# Antibody Fv swaps against a YlbF family regulator

The target is a YlbF family regulator from Chloroflexota, possibly one domain of it.

Target sequence: MPTTNVTAEISVDDLLSAVAKLDETELARFEVGYEQIWLHRRSVSDPEAMEIVDSHRLSPQQQVRLRELLFKNREDSLTAAEEQELDSYMTTMDQALEDTAAELLRLAASRQQIPQTTP

Starting Fv, numbered sequentially along each chain: VH: QVQLQQSGPEVVKPGASVKMSCKASGYLFIFYAMHWVRQKPGQGLDWIGYILLPLGFDDYDEKFKGKATLTSDTSTSTAYMELSSLRSEDTAVYYCARNLIWRIGYNFLAYWGQGTLVTVSS VL: DIVMTQSPDSLAVSLGERVTMNCKSSQSYRRSKRRKNNLAWYQQKPGQSPKLLIYWVSTRASGVPDRFSGSGSGTDFTLTISSVQAEDVAVYYCQQSWGYVTFGGGTKLEIK

Predicted complex (target, then binder):
Amino acid sequence: MPTTNVTAEISVDDLLSAVAKLDETELARFEVGYEQIWLHRRSVSDPEAMEIVDSHRLSPQQQVRLRELLFKNREDSLTAAEEQELDSYMTTMDQALEDTAAELLRLAASRQQIPQTTP
Amino acid sequence: QVQLQQSGPEVVKPGASVKMSCKASGYLFIFYAMHWVRQKPGQGLDWIGYILLPLGFDDYDEKFKGKATLTSDTSTSTAYMELSSLRSEDTAVYYCARNLIWRIGYNFLAYWGQGTLVTVSS
Amino acid sequence: DIVMTQSPDSLAVSLGERVTMNCKSSQSYRRSKRRKNNLAWYQQKPGQSPKLLIYWVSTRASGVPDRFSGSGSGTDFTLTISSVQAEDVAVYYCQQSWGYVTFGGGTKLEIK
């Protein structure tokens, strides 16, 4: 039974603000659900989508430092400051992935101007 | 449905290199880290490293630096591992495995390939 | 490196018995909240690839029967099978992850 679409005015920014409040388990569930939605919208081989993905790559200097911190983490030799720095990198990387997903969602939404009628 | 199909078994001589593949389907290949794990005959699991495609980042356990090289081809949704300077003790099954979620701080290996047996014999 | 120590190395039980197996990490996760609960359990049946059973210490992966449960905190973690079945013959691995992956040595479960 199709639901009548009650247009709730929720911007992408509002949605992302709500996602930012999820705990780690809830966020993992959201990420799985988002993948299923994205697969139905097919955008992976799109040059515009790939540019979005590429814009979030770590710089070479960031990669060198992150590898050093990860090495120290494995050896249990991080200082307290380095532990905070590693946590900051992990947060930055998680945010970059979330921003990539948000930008891809916006791209997909901007392209939804043709009615879909796939049986 | 997520599937990871690995290349077939390899028999090589000591000193050789081998490059194996892991072809992914059923998900957005570029969003997830691909991990590689070694299992020597009758032994446990050894994590080799990963490649995180969206951020262009890879990292390895120290004992595999210089031994393993992780690459990928996004146009074919295929991850690769090359092992160099093989010795008889490198005989093992090598698995690719995809992370459950995007975030790299939580590496839970939810989907596994069938494994590639590499046999190094003189 | 962090070491994950599993016990016992092996055990043999009768069908229907309750089984527990333990995993101990060499390090406390007290330094960072992001490292808390970064523990998983895997099942590897003979001749098969590993299968994720439990993540986040106690969350069952999709399709995993209710008889499997995980618990623990700090450095001590437990996998429990409430009523062992024939298909549960496997090696069970615990795994810690935080920027890298470390497996325990495994616990082999057999049926008497």

All structures here are predicted, and each outcome reflects a computed assessment of the interface rather than a measurement.

## Step 1: heavy-chain p.Leu28Trp/p.Tyr32Arg/p.Trp102Phe

This combination ranks level with the starting design, which remains the incumbent. In CDR-H1, Trp28 reaches target Leu104 but lacks leucine's backbone hydrogen bond to target Glu35, while Arg32 replaces tyrosine's hydrogen bond to that glutamate with a salt bridge. In CDR-H3, Phe102 keeps target Leu97 but loses Tyr34 and Ala101. Gains and losses may simply cancel.

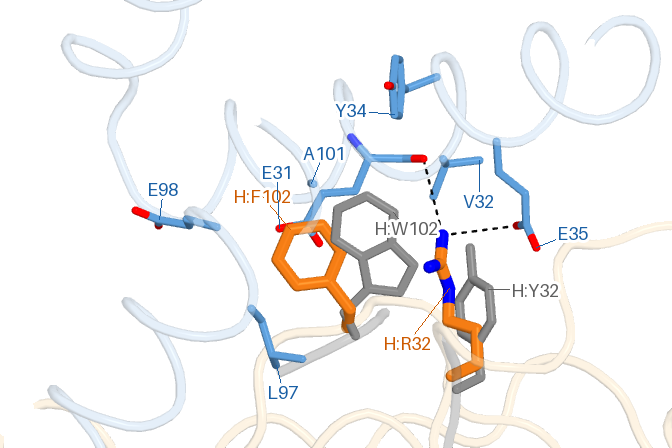
Heavy-chain p.Trp102Phe/p.Tyr32Arg near target Glu31, Glu35 and Leu97, with old side chains gray, new ones orange and target residues blue. Dashes in these pictures mark polar contacts in a single prediction; some don't hold up in repeat predictions, and the text doesn't count them.

## Step 2: heavy-chain p.Tyr27Asn

The ranking hardly moves, and the incumbent stays. Tyr27 in CDR-H1 lies against target Glu35, whereas Asn27 hydrogen-bonds to it through the backbone. The ring appears dispensable.

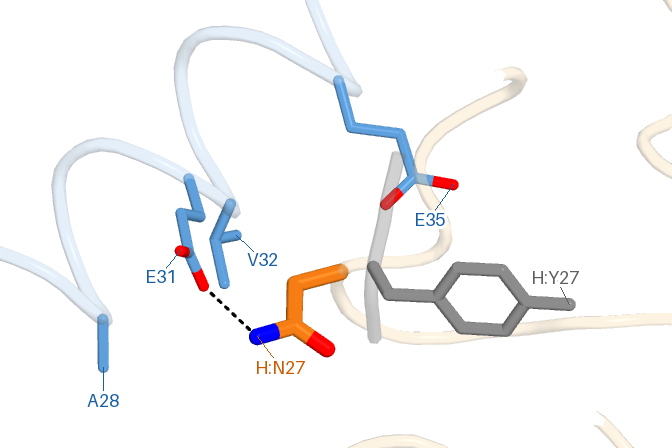
Heavy-chain p.Tyr27Asn near target Glu31 and Glu35, with the old binder overlaid on the new pose.

## Step 3: heavy-chain p.Gly105Ser

With serine here, the design ranks higher and becomes the incumbent. Gly105 in CDR-H3 only grazes target Met90. Ser105 rests against that methionine and hydrogen-bonds to target Asp94, which also gains a bond from the backbone of heavy-chain Ile104. A small hydroxyl side chain probably suits this spot because it can engage the carboxylate without crowding the helix.

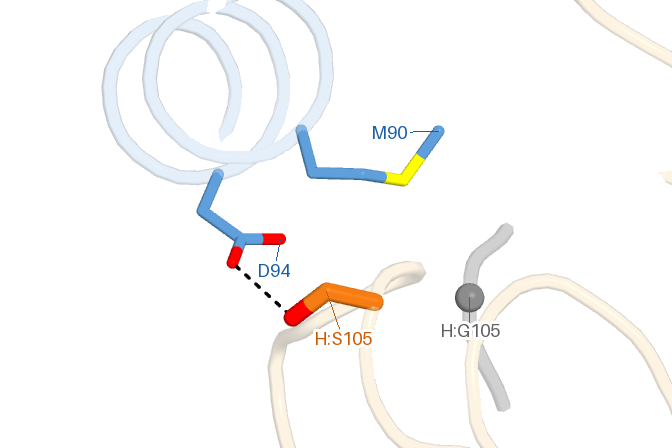
Heavy-chain p.Gly105Ser beside target Met90 and Asp94.

## Step 4: heavy-chain p.Ile104Val

Shortening this CDR-H3 residue leaves the rank essentially unchanged, so isoleucine stays. Valine loses touch with target Met90 but retains Met93 and the backbone hydrogen bond to Asp94. The extra reach of isoleucine seems to matter little.

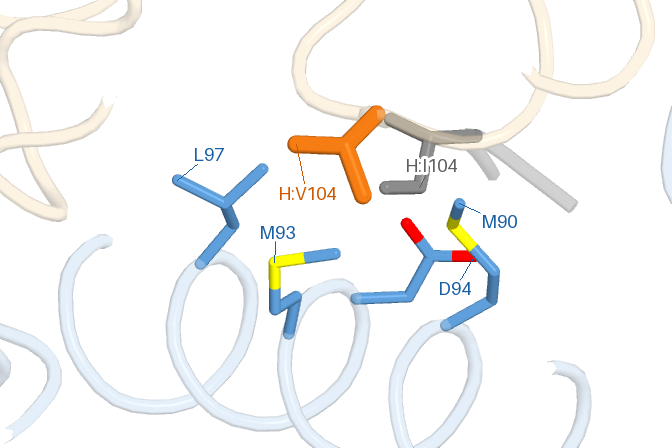
Heavy-chain p.Ile104Val among target Met90, Met93 and Asp94.

## Step 5: heavy-chain p.Phe31Tyr

The tyrosine version ranks lower and is dropped. Phe31 in CDR-H1 sits against target Thr100, Ala101 and Leu104. Tyrosine adds a hydrogen bond to the backbone of target Leu97 but leaves Leu104, and light-chain Arg34 and Arg35 lose their respective contacts with target Asp87 and Asn73. Accommodating a hydroxyl on this largely nonpolar patch may cost more than the bond returns.

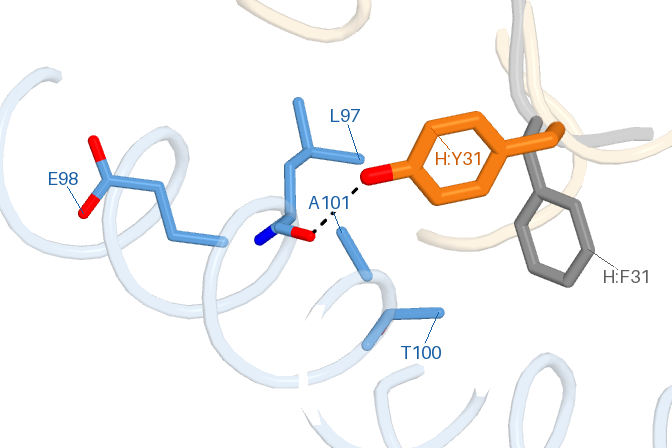
Heavy-chain p.Phe31Tyr near target Leu97, Thr100 and Ala101, with the old binder overlaid on the new pose.

## Step 6: heavy-chain p.Ile104Asn and light-chain p.Gly99Ala

The pair ranks alongside the incumbent and is not kept. Like valine, heavy-chain Asn104 gives up target Met90 while holding Met93 and the backbone bond to Asp94. Light-chain Ala99, in CDR-L3, only brushes the target, much as glycine does. Tolerance of a polar residue at heavy-chain 104 suggests that its backbone matters more than its hydrophobicity.

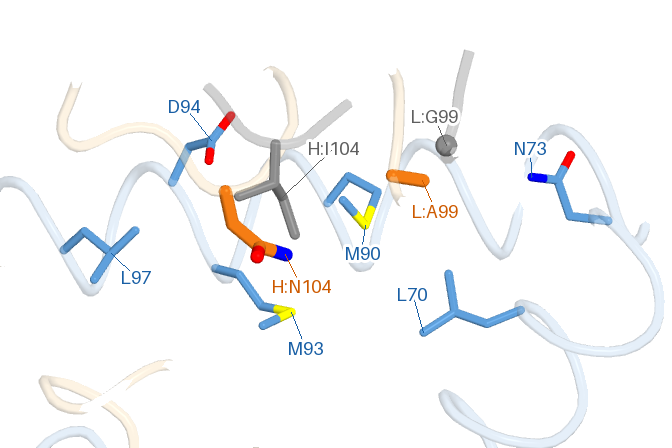
Heavy-chain p.Ile104Asn and light-chain p.Gly99Ala with target Leu70, Met90, Met93 and Asp94.

## Step 7: heavy-chain p.Ile30Asp/p.Phe31Met/p.Pro54Thr

No clear change in rank follows, and the incumbent holds. Ile30 is marginal in this pose, and Asp30 finds no lasting partner. Met31 contacts target Leu97 and Ala101, leaving Thr100 and Leu104. In CDR-H2, Thr54 settles against target Leu97 and Thr100, closer than the loosely placed proline, which may compensate.

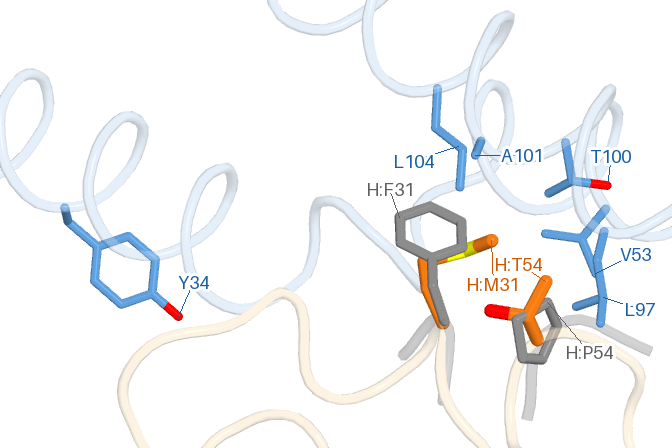
Heavy-chain p.Phe31Met/p.Pro54Thr around target Leu97, Thr100 and Ala101.

## Step 8: heavy-chain p.Tyr27Asn/p.Phe31Tyr/p.Leu52Phe

These swaps rank lower and are discarded. Asn27 bonds to the backbone of target Arg42, while Tyr31 leaves the Thr100 to Leu104 patch for target Trp38 and Val53. Phe52 in CDR-H2 meets target Leu97 as leucine does, but heavy-chain Leu55 loses target His56 and Leu97. Tyr31 is a plausible contributor, since it also ranks lower alone.

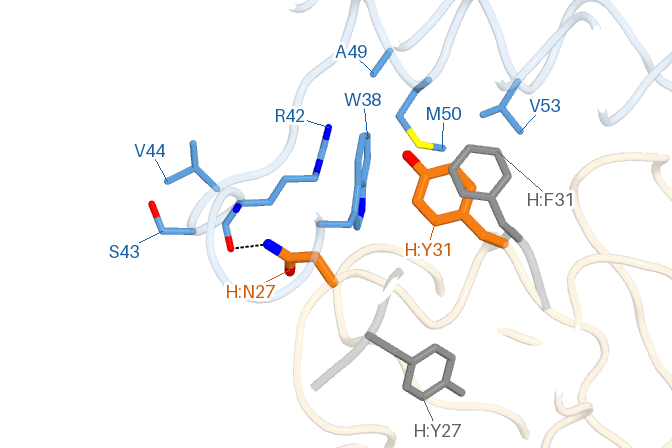
Heavy-chain p.Phe31Tyr/p.Tyr27Asn near target Trp38, Arg42 and Val53, with the old binder overlaid on the new pose.

## Step 9: heavy-chain p.Trp102Leu/p.Arg103Ser

The resulting design ranks higher and takes over as the incumbent. Leu102 keeps tryptophan's contact with target Leu97 and exchanges Ala101 for Glu98. Ser103 replaces arginine's salt bridges to target Asp94 and Glu98 with a hydrogen bond to Asp94. The Fv also repositions, so a slimmer CDR-H3 may seat better against this helix, though neither swap can be credited alone.

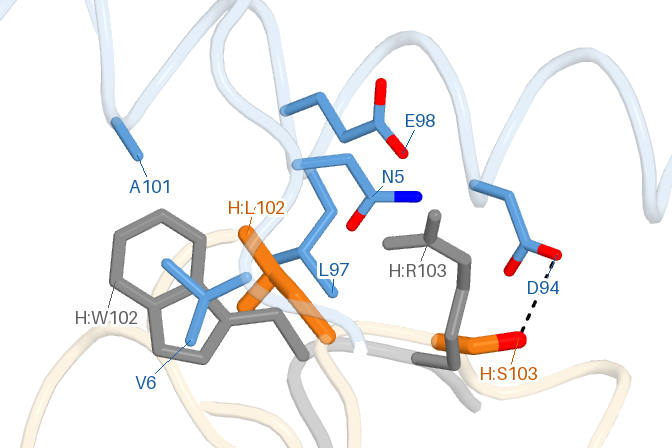
Heavy-chain p.Trp102Leu/p.Arg103Ser facing target Asp94, Leu97 and Glu98.

## Step 10: heavy-chain p.Leu55Phe and light-chain p.Gly99Pro

Together these rank lower, so neither is retained. Heavy-chain Phe55 touches the same target residues as leucine: His56, Met93, Ala96 and Leu97. Light-chain Pro99 presses on target Leu70 and Met90, which glycine only skims. However, the binder moves, separating heavy-chain Phe57 from target Met93 and breaking the backbone bond from heavy-chain Tyr60 to target Arg74. Added bulk or stiffness could be responsible.

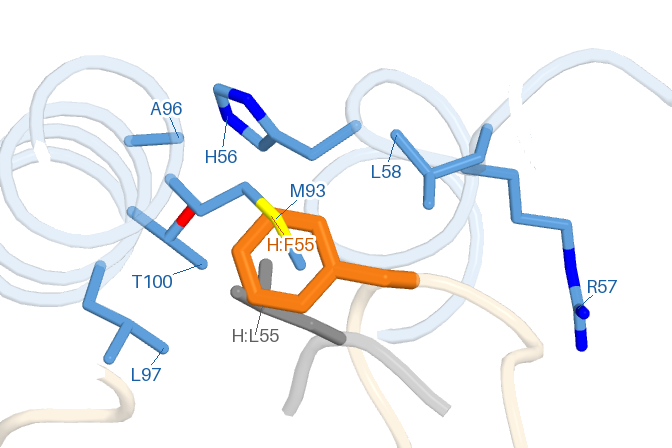
Heavy-chain p.Leu55Phe among target His56, Met93, Ala96 and Leu97.

## Step 11: heavy-chain p.Leu102Arg/p.Ser103Lys and light-chain p.Arg34Lys

The rank stays about where it is, and so does the incumbent. Heavy-chain Arg102 gains a salt bridge to target Glu31 while still touching Leu97, and Lys103 lies against target Asp94 without serine's hydrogen bond. In CDR-L1, Lys34 loses arginine's bonds to target Thr91 and Asp94. Extra positive charge brings no net benefit here, despite the acidic surroundings.

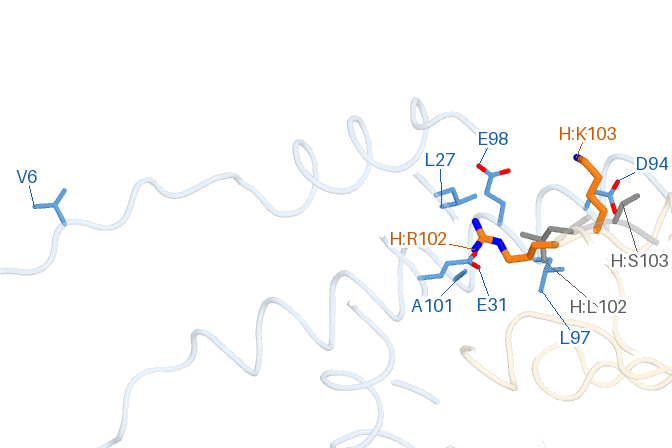
Heavy-chain p.Leu102Arg/p.Ser103Lys near target Glu31, Asp94 and Leu97.

## Step 12: heavy-chain p.Phe31Trp/p.Phe57Leu

This variant ranks lower and is set aside. Trp31 keeps target Leu104 but loses Ala101. In CDR-H2, Phe57 spans target Leu66, Arg67, Leu70 and Met93, whereas leucine reaches only Leu66. Leucine probably underfills that broad surface, although the tryptophan may share the blame.

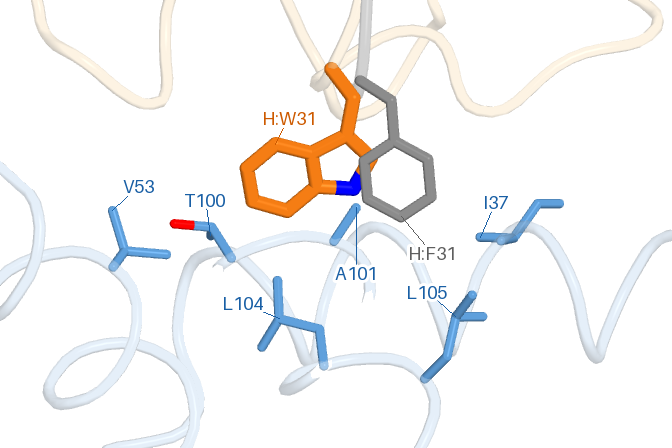
Heavy-chain p.Phe31Trp beside target Ala101 and Leu104.

## Step 13: heavy-chain p.Phe57Tyr/p.Ser103His/p.Tyr106Asn

Against the incumbent, this set ranks lower and is not adopted. Tyr57 hydrogen-bonds to the backbone of target Leu58 and abandons Leu66, Arg67 and Leu70. His103 bonds to target Glu98 instead of Asp94, and Asn106 loses tyrosine's faint contact with Asp94. The Fv shifts, again losing the bond between heavy-chain Tyr60 and target Arg74. The new hydroxyl may draw the ring away from its hydrophobic seat.

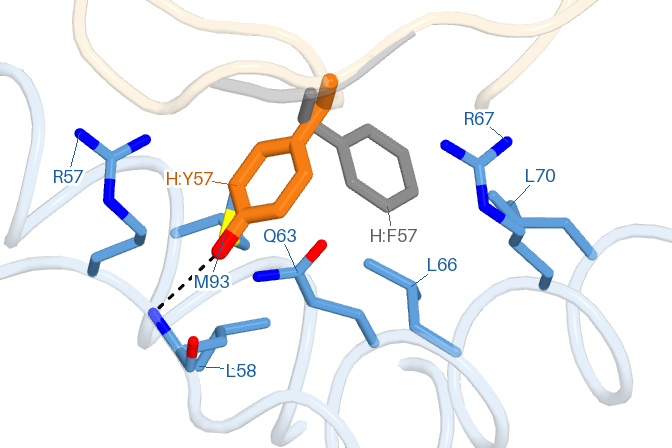
Heavy-chain p.Phe57Tyr with target Leu58, Gln63, Leu66 and Leu70.

## Step 14: heavy-chain p.Tyr32Asn/p.Leu52Trp/p.Ser105Val

The design ranks far lower, leaving the incumbent in place. Its placement is too uncertain for new contacts to explain the drop. In the incumbent, Tyr32 has no stable partner, Leu52 touches target Leu97, and Ser105 bonds to target Asp94. Valine cannot supply serine's hydroxyl and tryptophan may crowd CDR-H2, but both explanations are conjecture.

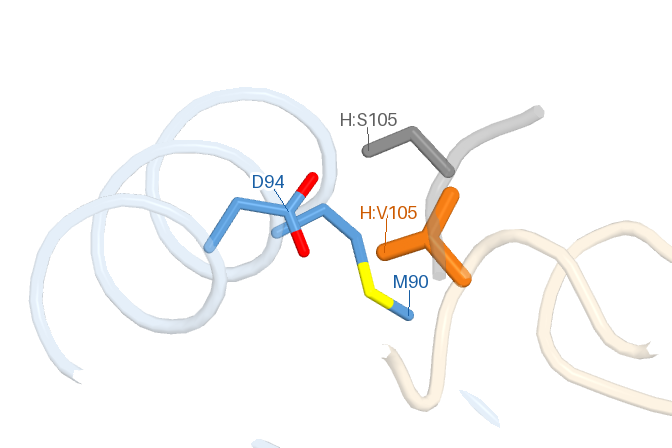
Heavy-chain p.Ser105Val with target Met90 and Asp94.

## Step 15: heavy-chain p.Leu28Ile/p.Phe31Leu and light-chain p.Trp98Tyr

This trio ranks higher and is carried forward. Heavy-chain Ile28 just reaches target Leu104, where leucine has no consistent contact. Leu31 keeps target Ala101 and trades Leu104 for Thr100, and as the Fv resettles, heavy-chain Ile30 meets target Met50, Val53 and Leu104. In CDR-L3, Tyr98 preserves tryptophan's packing with target Leu86 and Met90, adding a hydrogen bond to Asp87 and a backbone bond to Asn73. Either region could account for the gain.

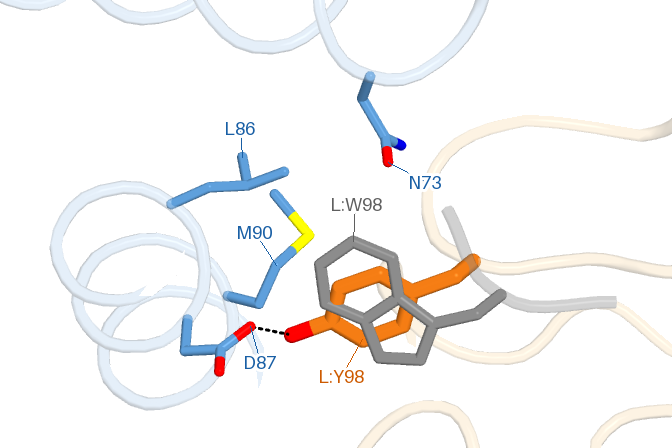
Light-chain p.Trp98Tyr among target Asn73, Leu86, Asp87 and Met90.

## The resulting Fv

The best design carries heavy-chain p.Leu28Ile/p.Phe31Leu/p.Trp102Leu/p.Arg103Ser/p.Gly105Ser and light-chain p.Trp98Tyr. It ranks far higher than the start, with moderate confidence in its predicted interface.

Final sequence: VH: QVQLQQSGPEVVKPGASVKMSCKASGYIFILYAMHWVRQKPGQGLDWIGYILLPLGFDDYDEKFKGKATLTSDTSTSTAYMELSSLRSEDTAVYYCARNLILSISYNFLAYWGQGTLVTVSS VL: DIVMTQSPDSLAVSLGERVTMNCKSSQSYRRSKRRKNNLAWYQQKPGQSPKLLIYWVSTRASGVPDRFSGSGSGTDFTLTISSVQAEDVAVYYCQQSYGYVTFGGGTKLEIK

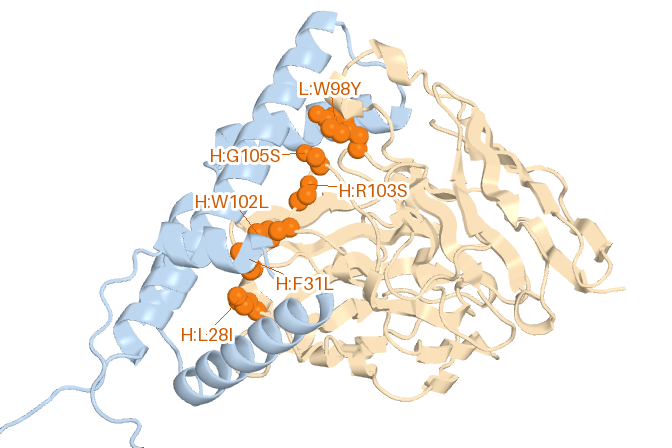
The whole final complex, with the target pale blue, the binder pale orange and side chains that differ from the start as orange spheres.

## What this target wants from a binder

The predictions favor a compact CDR-H3 against target Met90 to Leu97. Heavy-chain Ser105 has the clearest support, bonding to target Asp94 alongside Ser103 and the backbone of the more permissive position 104.

They also favor nonpolar coverage around it: heavy-chain Ile30 and Leu31 over target Val53 and Thr100 to Leu104, Leu52 and Leu102 on target Leu97, Leu55 by target His56 and Met93, and Phe57 across target Leu66 to Leu70. Light-chain Tyr98 offers a ring for target Leu86 and Met90 and a hydroxyl for Asp87.

Complementary charges complete the modelled interface, though they are largely untested. Heavy-chain Asp58, Asp59 and Glu62 face target Arg67 and Arg74, while light-chain Arg31, Arg34 and Arg35 face target Glu83 and Asp94.

The clearest thing to avoid is tyrosine at heavy-chain 31. On evidence from combined swaps only, the predictions also disfavor tryptophan there, larger rings at heavy-chain 52 and 55, replacing Phe57 or Ser105, and proline at light-chain 99.